# Reading mutations in a nanobody against acylphosphatase

The target, an acylphosphatase from Roseibium sp.: MSEITTVHVVVEGRVQGVGYRGWCADAAVERRLSGWVRNLKSGAVEAIFSGPSDTVSDMLEHLWRGPAFARVRAVKPTPSDKVLTGEFEIRESA

The starting binder, a nanobody (VHH): QVQLVESGGGLVQVGGSLRLSCVVSGSDLSGDFVGWYRQAPGKRREMVADILGENLLLYAGSVKGRFTISRDNAKKTSYLQMNNVKPEDTGVYYCRLVGRPVYWGQGTQVTVSS

This is the structural model for those sequences.
């Protein structure tokens, strides 16, 4: 039995221009998580995931892999008070 | 070569306490995800506690408030402090390091007796 948790995350490395957002969104949809993913001007990828805590933990671990040409250097999660619902989205770059 | 070595398992009375340690060699704990999982015979391995990055701690509901995960990056060690143990806490406890790739220790047995 897992509580709903929301986690904000920044993924650093070679993670833009390699299909990371699409890969991330597909993985989140497979896990039935809510939230969104987007590119940042810094070159990082930013995401937020809402769902059962064990599912969110699994998703965060999965982010280390990335799609084939990604080279993830760091996955930096922080907790969030928000509760997101609905379909997982790819958002505009910030 | 990354190696994870658990220690601190053993026999503990119901209501008692035990501290598990996991020493990591061949890698730096900083920034990685560190966790503890457990498995009873015939059961699936289940998450007990995770440190995700520097400041996000997640616990299984069954251990929340009783167990505490921590780490000491200088000693390359993660800890699982188990308080107020119950018979259902019996199992093999594994430490886990997640980065690229995932590493597991070989496990340490915890047996809770009345």
């Amino acid at each position: 039995m897992s509580e709903i948790t929301t986690v904000h995350v920044v993924v650093e490395g070679r993670v833009q221009g390699v299909g990371y957002r699409g890969w991330c969104a597909d993985a989140a949809v497979e896990r039935r998580l809510s939230g969104w993913v987007r590119n940042l001007k810094s070159g990082a990828v930013e995401a937020i995931f809402s769902g059962p805590s064990d599912t969110v933990s699994d998703m965060l671990e999965h982010l280390w892999r990335g799609p084939a040409f990604a080279r993830v250097r760091a996955v930096k999660p922080t907790p969030s008070d928000k509760v997101l619902t609905g379909e997982f989205e790819i958002r505009e770059s910030a | 070569q990354v190696q994870l070595v658990e220690s601190g398992g053993g026999l503990v009375q119901v209501g008692g306490s035990l501290r598990l340690s996991c020493v990591v060699s061949g890698s730096d704990l900083s920034g990685d995800f560190v966790g503890w999982y457990r498995q009873a015979p015939g059961k699936r391995r289940e998450m007990v506690a995770d440190i995700l990055g520097e400041n996000l701690l997640l616990y299984a509901g069954s251990v929340k408030g009783r167990f505490t995960i921590s780490r000491d990056n200088a000693k390359k060690t993660s800890y699982l402090q188990m308080n107020n143990v119950k018979p259902e806490d019996t199992g093999v406890y594994y430490c886990r390091l997640v980065g690229r790739p995932v590493y597991w220790g070989q496990g340490t047995q915890v047996t809770v007796s009345s």

On the target, the site spans helical residues S53, D54, V56, S57, L60, E61 and W64, strand residues T5, V7 and V75 to P79, and the loop residue E3. Residues are numbered sequentially along each chain, not by an antibody scheme.

All structures and binding outcomes here are computed predictions, and none has been measured. Each mutant is made from the best design so far and compared with it, beginning with the starting nanobody.

## 1. L52N, L56E and R96E

What happens when two CDR2 leucines turn polar and a CDR3 charge is reversed, through L52N, L56E and R96E?

Predicted binding is far weaker, and the mutant is dropped. In the starting design, L52 rests against target S57 and L60, L56 covers target V7, P77 and P79, and R96 forms a salt bridge with target E61. The mutant has no reliable modelled pose. Lost hydrophobic contact and repulsion from E61 are both plausible causes, but they cannot be separated here.

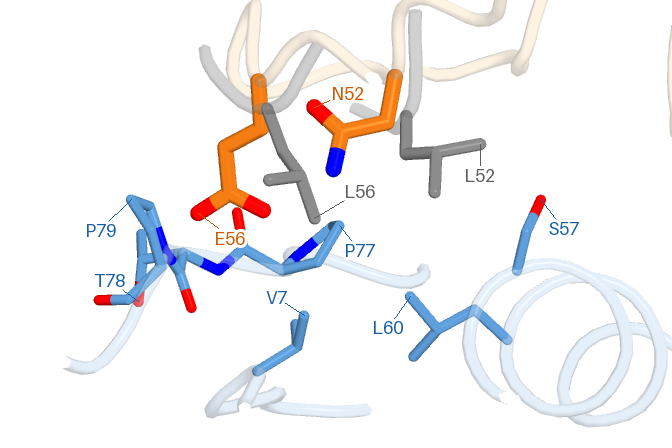
L56E and L52N overlaid on the earlier pose near target V7, S57, L60, P77 and P79, with old side chains gray, new ones orange and target residues blue. The close-ups each come from a single predicted structure, whose polar contacts are dashed; the text counts only contacts that most of the models share.

## 2. R96Y

How does the nanobody fare with R96Y alone, an aromatic ring in place of a positive charge?

Predicted affinity falls sharply, so R96 stays. Tyrosine cannot reproduce the salt bridge to target E61, and the model finds no convincing placement for the mutant. This suggests that the position needs a positive charge, although the ring's bulk could also matter.

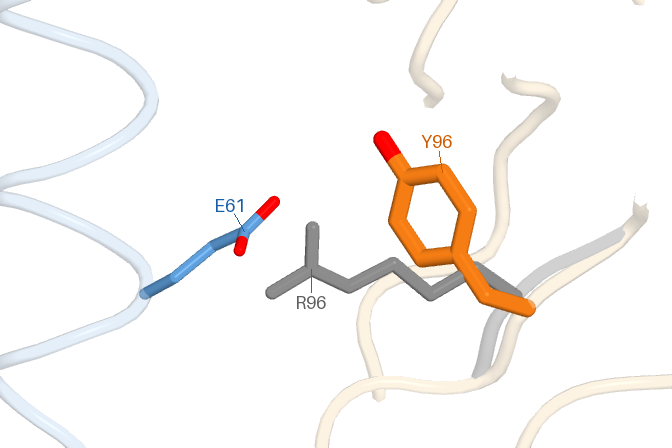
R96Y overlaid on the earlier pose beside target E61.

## 3. G99H and R100F

What do two new rings in CDR3, G99H and R100F, do to the interaction?

Predicted binding is essentially unchanged, and neither mutation is kept. G99 only grazes target W64, whereas H99 lies against it. R100 sits near the similarly charged target R71, whereas F100 meets target W64 and R65. Binder R96 also adds close contact with target E61, and binder D50 no longer sits near that like charge. These changes look favorable, so the contacts do not explain the lack of gain.

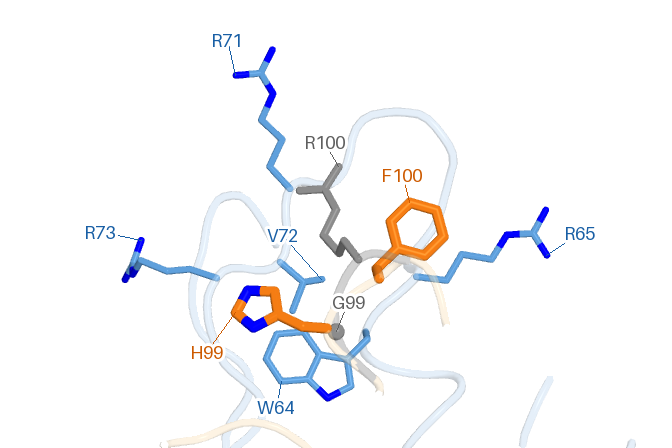
R100F and G99H with target W64, R65 and R71.

## 4. F33L and L52T

Both F33L in CDR1 and L52T in CDR2 shrink a side chain, so how does the pair compare?

The mutant is predicted to bind worse and is set aside. F33 spreads across target L60, E61, W64, V75 and P77, while L52 touches target S57 and L60. The smaller replacements may cover this largely nonpolar surface less well, but their placement is uncertain and neither is tested alone.

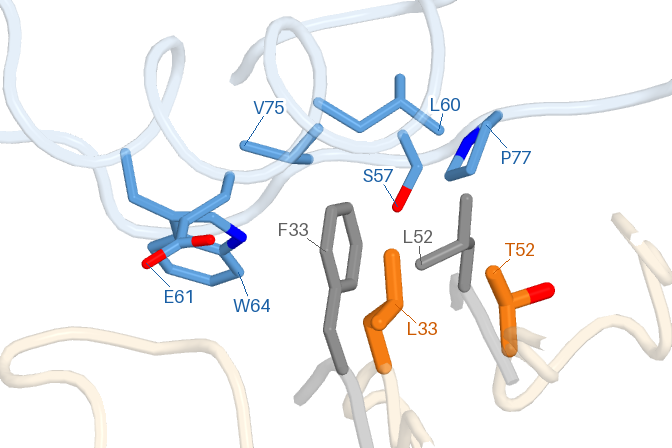
F33L and L52T with target S57, L60, E61, W64, V75 and P77.

## 5. L56E

What is the effect of L56E by itself?

The modelled interaction gets much weaker, and leucine is retained. L56 fits against target V7, P77 and P79, a hydrophobic patch with no charged partner for a carboxylate. The mutant has no dependable pose, probably because glutamate is costly to strip of water there. This mutation alone could account for the loss in mutant 1, though the other two may contribute.

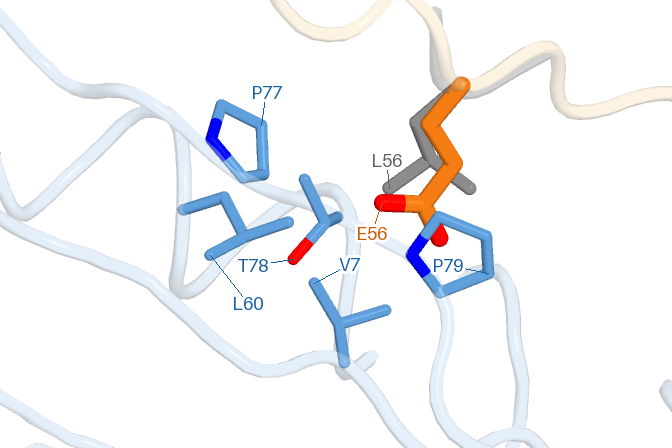
L56E overlaid on the earlier pose near target V7, P77 and P79.

## 6. L56G

And if L56G removes that side chain without adding a charge?

Predicted binding is again greatly reduced, so the starting design stands. Glycine has no side chain to lay against target V7, P77 and P79, and no trustworthy pose emerges. Together with L56E, this suggests that leucine's hydrophobic bulk is itself valuable, and that simply avoiding charge is not enough.

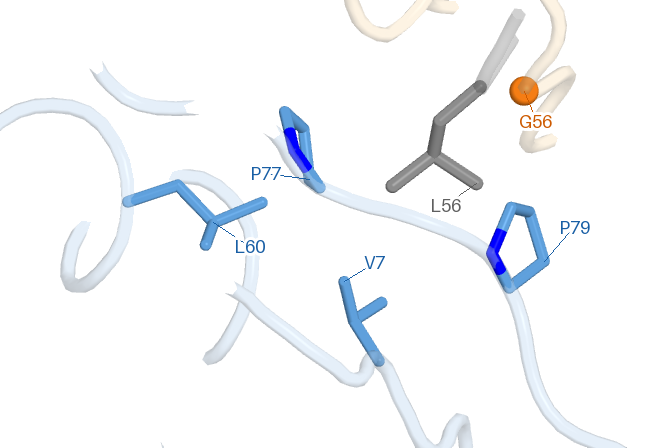
L56G with target V7, L60, P77 and P79.

## 7. N55R, G99L and R100T

How does the design respond to N55R in CDR2 combined with G99L and R100T in CDR3?

It is predicted to bind far worse, and all three mutations are discarded. N55 has no steady target contact, G99 only brushes target W64, and R100 lies near the like charge of target R71. Little obvious attraction is given up, yet the mutant cannot be placed with confidence. The contacts leave this loss unexplained.

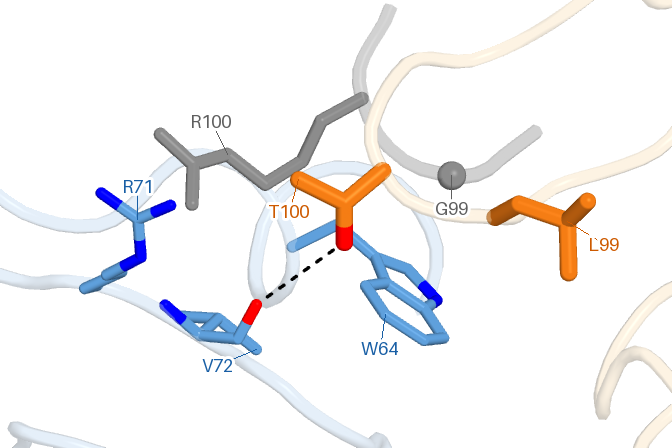
R100T and G99L with target W64, R71 and V72.

## 8. V34T, L52I and N55D

Three mutations roughly preserve side-chain size: what comes of V34T, L52I and N55D?

Predicted affinity drops steeply, and none is carried forward. Of the original residues, only L52 steadily touches the target, at S57 and L60, and the mutant's pose is unresolved. Isoleucine branches closer to the backbone and may fit differently, but the added polarity at 34 in CDR1 or the charge at 55 could equally be responsible.

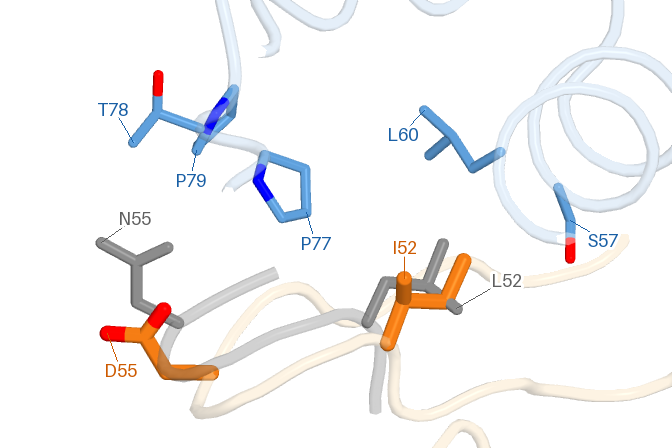
L52I and N55D with target S57, L60, P77, T78 and P79.

## 9. D50E and G53D

What follows when D50E lengthens one acid in CDR2 and G53D adds another?

The modelled interaction becomes far weaker, so both are rejected. D50 hydrogen-bonds to target S57 while lying near the negative target E61, and G53 skims target V75 and P77. A longer acid might disturb the hydrogen bond, and aspartate might crowd the nonpolar strand residues. With no reliable pose for the mutant, both ideas remain conjecture.

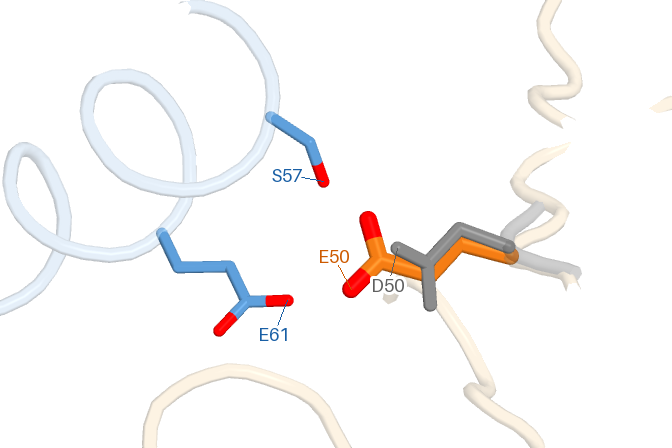
D50E overlaid on the earlier pose beside target S57 and E61.

## 10. F33V, D50H and L52E

Where do F33V, D50H and L52E together leave the nanobody?

Predicted binding is much weaker, and the mutant is not kept. It replaces the ring spanning target L60, W64 and their neighbors, changes the hydrogen-bond partner of target S57, and puts an acid where leucine touches target L60. The model settles on no convincing complex, and any of these changes could contribute.

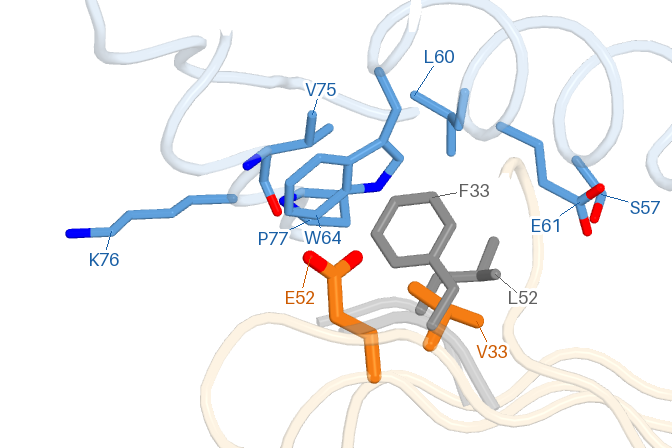
F33V and L52E overlaid on the earlier pose near target S57, L60, E61, W64 and P77.

## 11. L58T and V98Y

What is the result of pairing a smaller CDR2 residue, L58T, with a larger CDR3 residue, V98Y?

Predicted affinity falls a long way, leaving the starting design in place. L58 leans on target S57, and V98 sits against target E61 and W64. Threonine may offer too little surface, or tyrosine too much. The mutant's position on the target is too uncertain to tell.

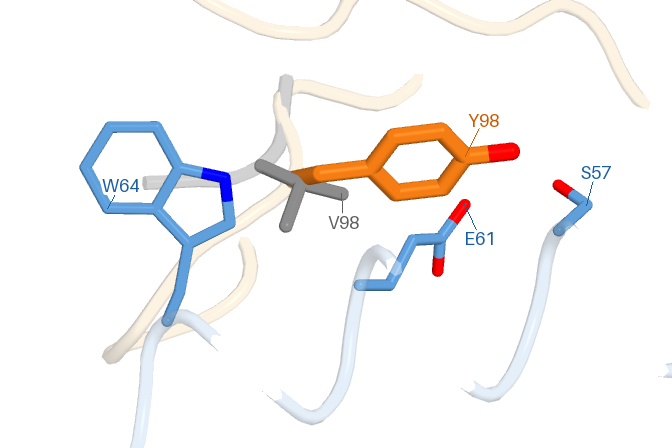
V98Y overlaid on the earlier pose near target S57, E61 and W64.

## 12. G53A and L56E

Does L56E behave differently when accompanied by G53A?

No: predicted binding is again heavily reduced, and the pair is dropped. Alanine adds a methyl group where G53 grazes target V75 and P77, but the leucine covering target V7, P77 and P79 is still gone, and no credible pose appears. Because L56E alone does similar damage, this says little about G53A.

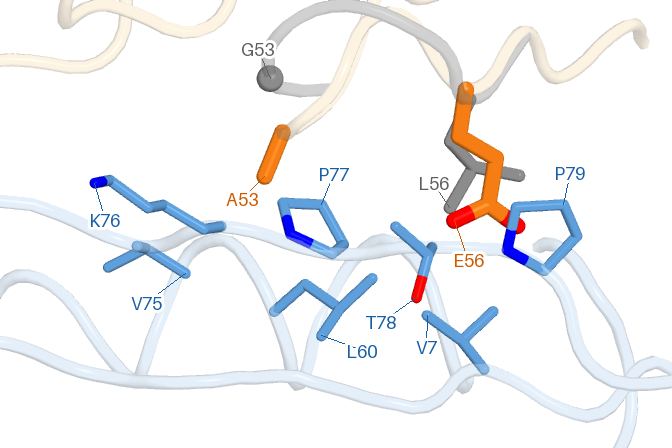
L56E and G53A overlaid on the earlier pose near target V7, V75, P77 and P79.

## 13. L52F and R100P

What happens with L52F in CDR2 and R100P in CDR3?

The modelled interaction gets stronger, and this mutant becomes the best design so far. F52 keeps leucine's contacts with target S57 and L60 and also reaches target P77. P100 rests against target W64, replacing the arginine that sat near target R71. Elsewhere, binder D50 is no longer close to target E61, and binder V98 loses touch with W64.

Proline and aromatic rings often stack well, which may help at both positions. Removing R100 brings no gain in mutant 3, so charge relief alone is a doubtful explanation. Neither mutation can be credited separately.

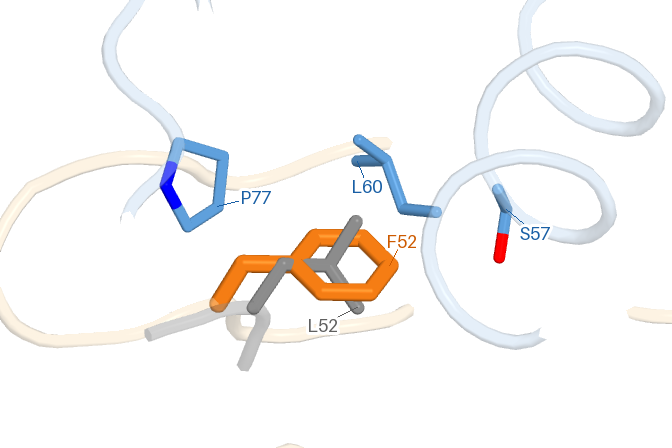
L52F with target S57, L60 and P77.

## 14. V102L

On this new background, does V102L in CDR3 make a difference?

Predicted binding stays about the same, so V102 remains. Valine and leucine both lie against target E61, and the longer side chain finds no new partner. The position appears to tolerate either residue.

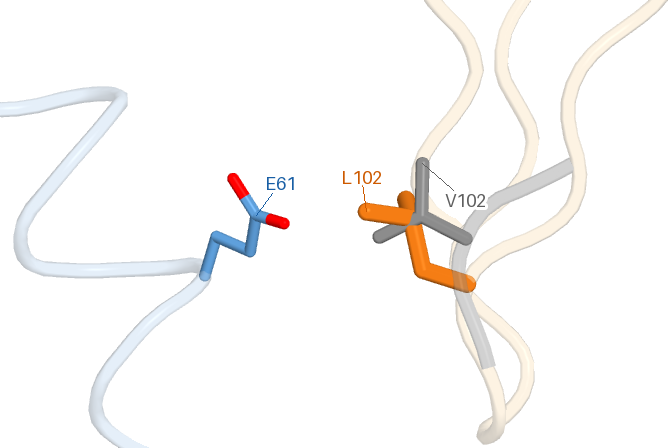
V102L beside target E61.

## 15. R96K

What does exchanging one positive residue for another, R96K, do?

Predicted affinity rises, and K96 joins F52 and P100 in the best design so far. Lysine preserves the salt bridge with target E61. Its smaller charged group may fit more easily, though the contacts themselves do not explain the gain. Alongside R96Y and the mutant containing R96E, this supports a need for positive charge here.

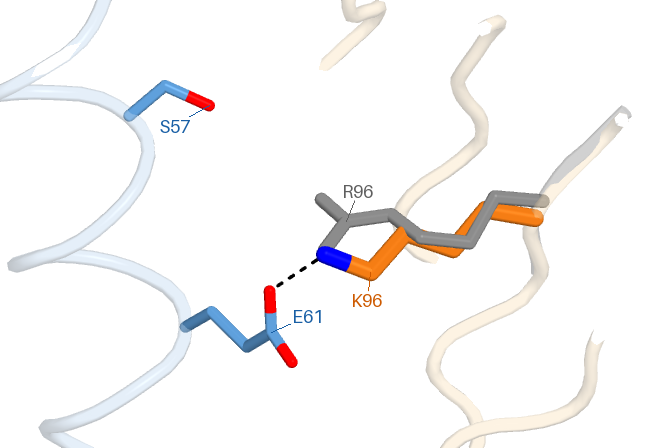
R96K with target S57 and E61.

## 16. F33I

How does F33I, which trades the CDR1 ring for a branched aliphatic side chain, perform?

Predicted binding is weaker, so F33 stays in this round. The phenylalanine touches target L60, W64, V75 and P77, whereas I33 touches only target E61. Binder Y59 gains a backbone hydrogen bond to target S53, but on this background that apparently does not offset the lost hydrophobic coverage.

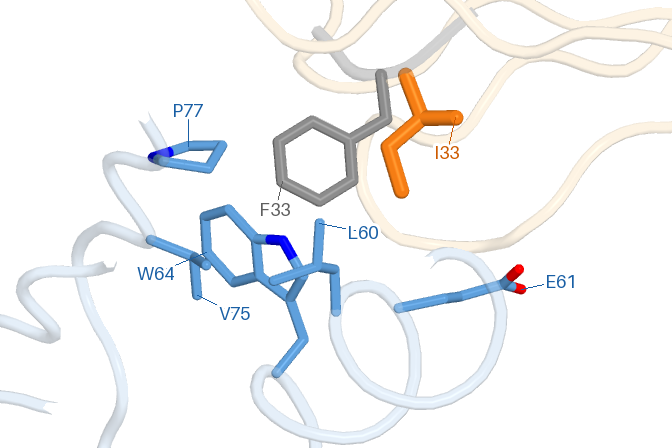
F33I with target L60, E61, W64, V75 and P77.

## 17. F33I, N55T and P101G

What if F33I comes together with N55T in CDR2 and P101G in CDR3?

The mutant is predicted to bind better, and all three mutations enter the best design so far. I33 now holds on to target L60, though it gives up the ring's other contacts. N55 only brushes target P77, T78 and P79, while T55 settles against P79. Neither proline nor glycine at 101 steadily touches the target.

Other contacts shift too. Binder F52 leaves target S57 and L60 and gains K76, framework residue M47 meets target S57, and binder Y59 makes its backbone hydrogen bond to target S53. Since F33I alone lowers predicted binding, the gain depends on N55T, P101G or both. Threonine's methyl group may suit P79, and glycine may let CDR3 relax, but neither effect is isolated.

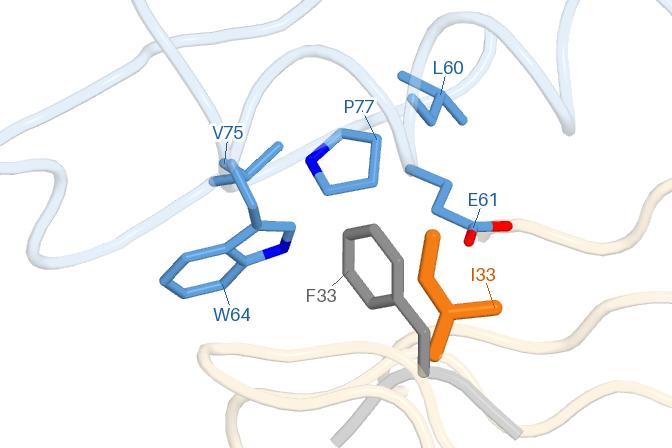
F33I with target L60, E61, W64, V75 and P77.

## 18. V98Y

What does V98Y do as a single mutation on this background?

Predicted binding is far weaker, and V98 is retained. Tyrosine keeps valine's contact with target E61 and adds a hydrogen bond to target S57, so the contacts do not account for the loss. The large ring may strain the surrounding fit, which would also be consistent with mutant 11.

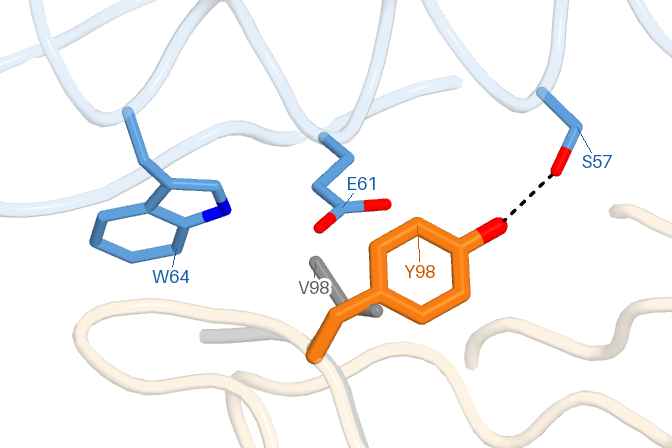
V98Y with target S57, E61 and W64.

## The resulting design

Mutant 17 is the best overall, carrying F33I, L52F, N55T, R96K, R100P and P101G. It is predicted to bind far better than the starting nanobody, and its interface is modelled with confidence.

Its sequence: QVQLVESGGGLVQVGGSLRLSCVVSGSDLSGDIVGWYRQAPGKRREMVADIFGETLLLYAGSVKGRFTISRDNAKKTSYLQMNNVKPEDTGVYYCKLVGPGVYWGQGTQVTVSS

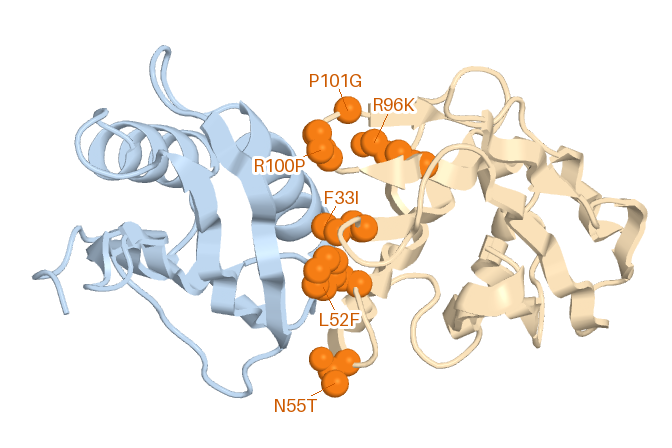
The final complex, with the target pale blue, the binder pale orange and side chains that differ from the start shown as orange spheres.

## What this target wants from a binder

The predictions most clearly favor two features: a hydrophobic side chain at binder position 56, where leucine covers target V7, P77 and P79, and a positive charge at 96 opposite target E61, with lysine preferred to arginine.

Around these, they favor F52 against target K76 and P77, T55 against P79, and P100 against W64, although each is supported only in combination. Position 33 supplies hydrophobic contact with target L60, and isoleucine is favored over phenylalanine only in the company of T55 and G101. Beside target E61, valine suits position 98, and either valine or leucine serves at 102.

The final model also has binder D50 hydrogen-bonding to target S57, with M47 and L58 against the same helix. Binder Y59 makes a backbone hydrogen bond to target S53, and framework K64 forms a salt bridge with target E3. None of these is tested on its own.

The predictions argue against glutamate or glycine at 56, losing the positive charge at 96, and tyrosine at 98. They also caution against judging a mutation by its new contacts alone, since added contacts can accompany unchanged or much weaker predicted binding.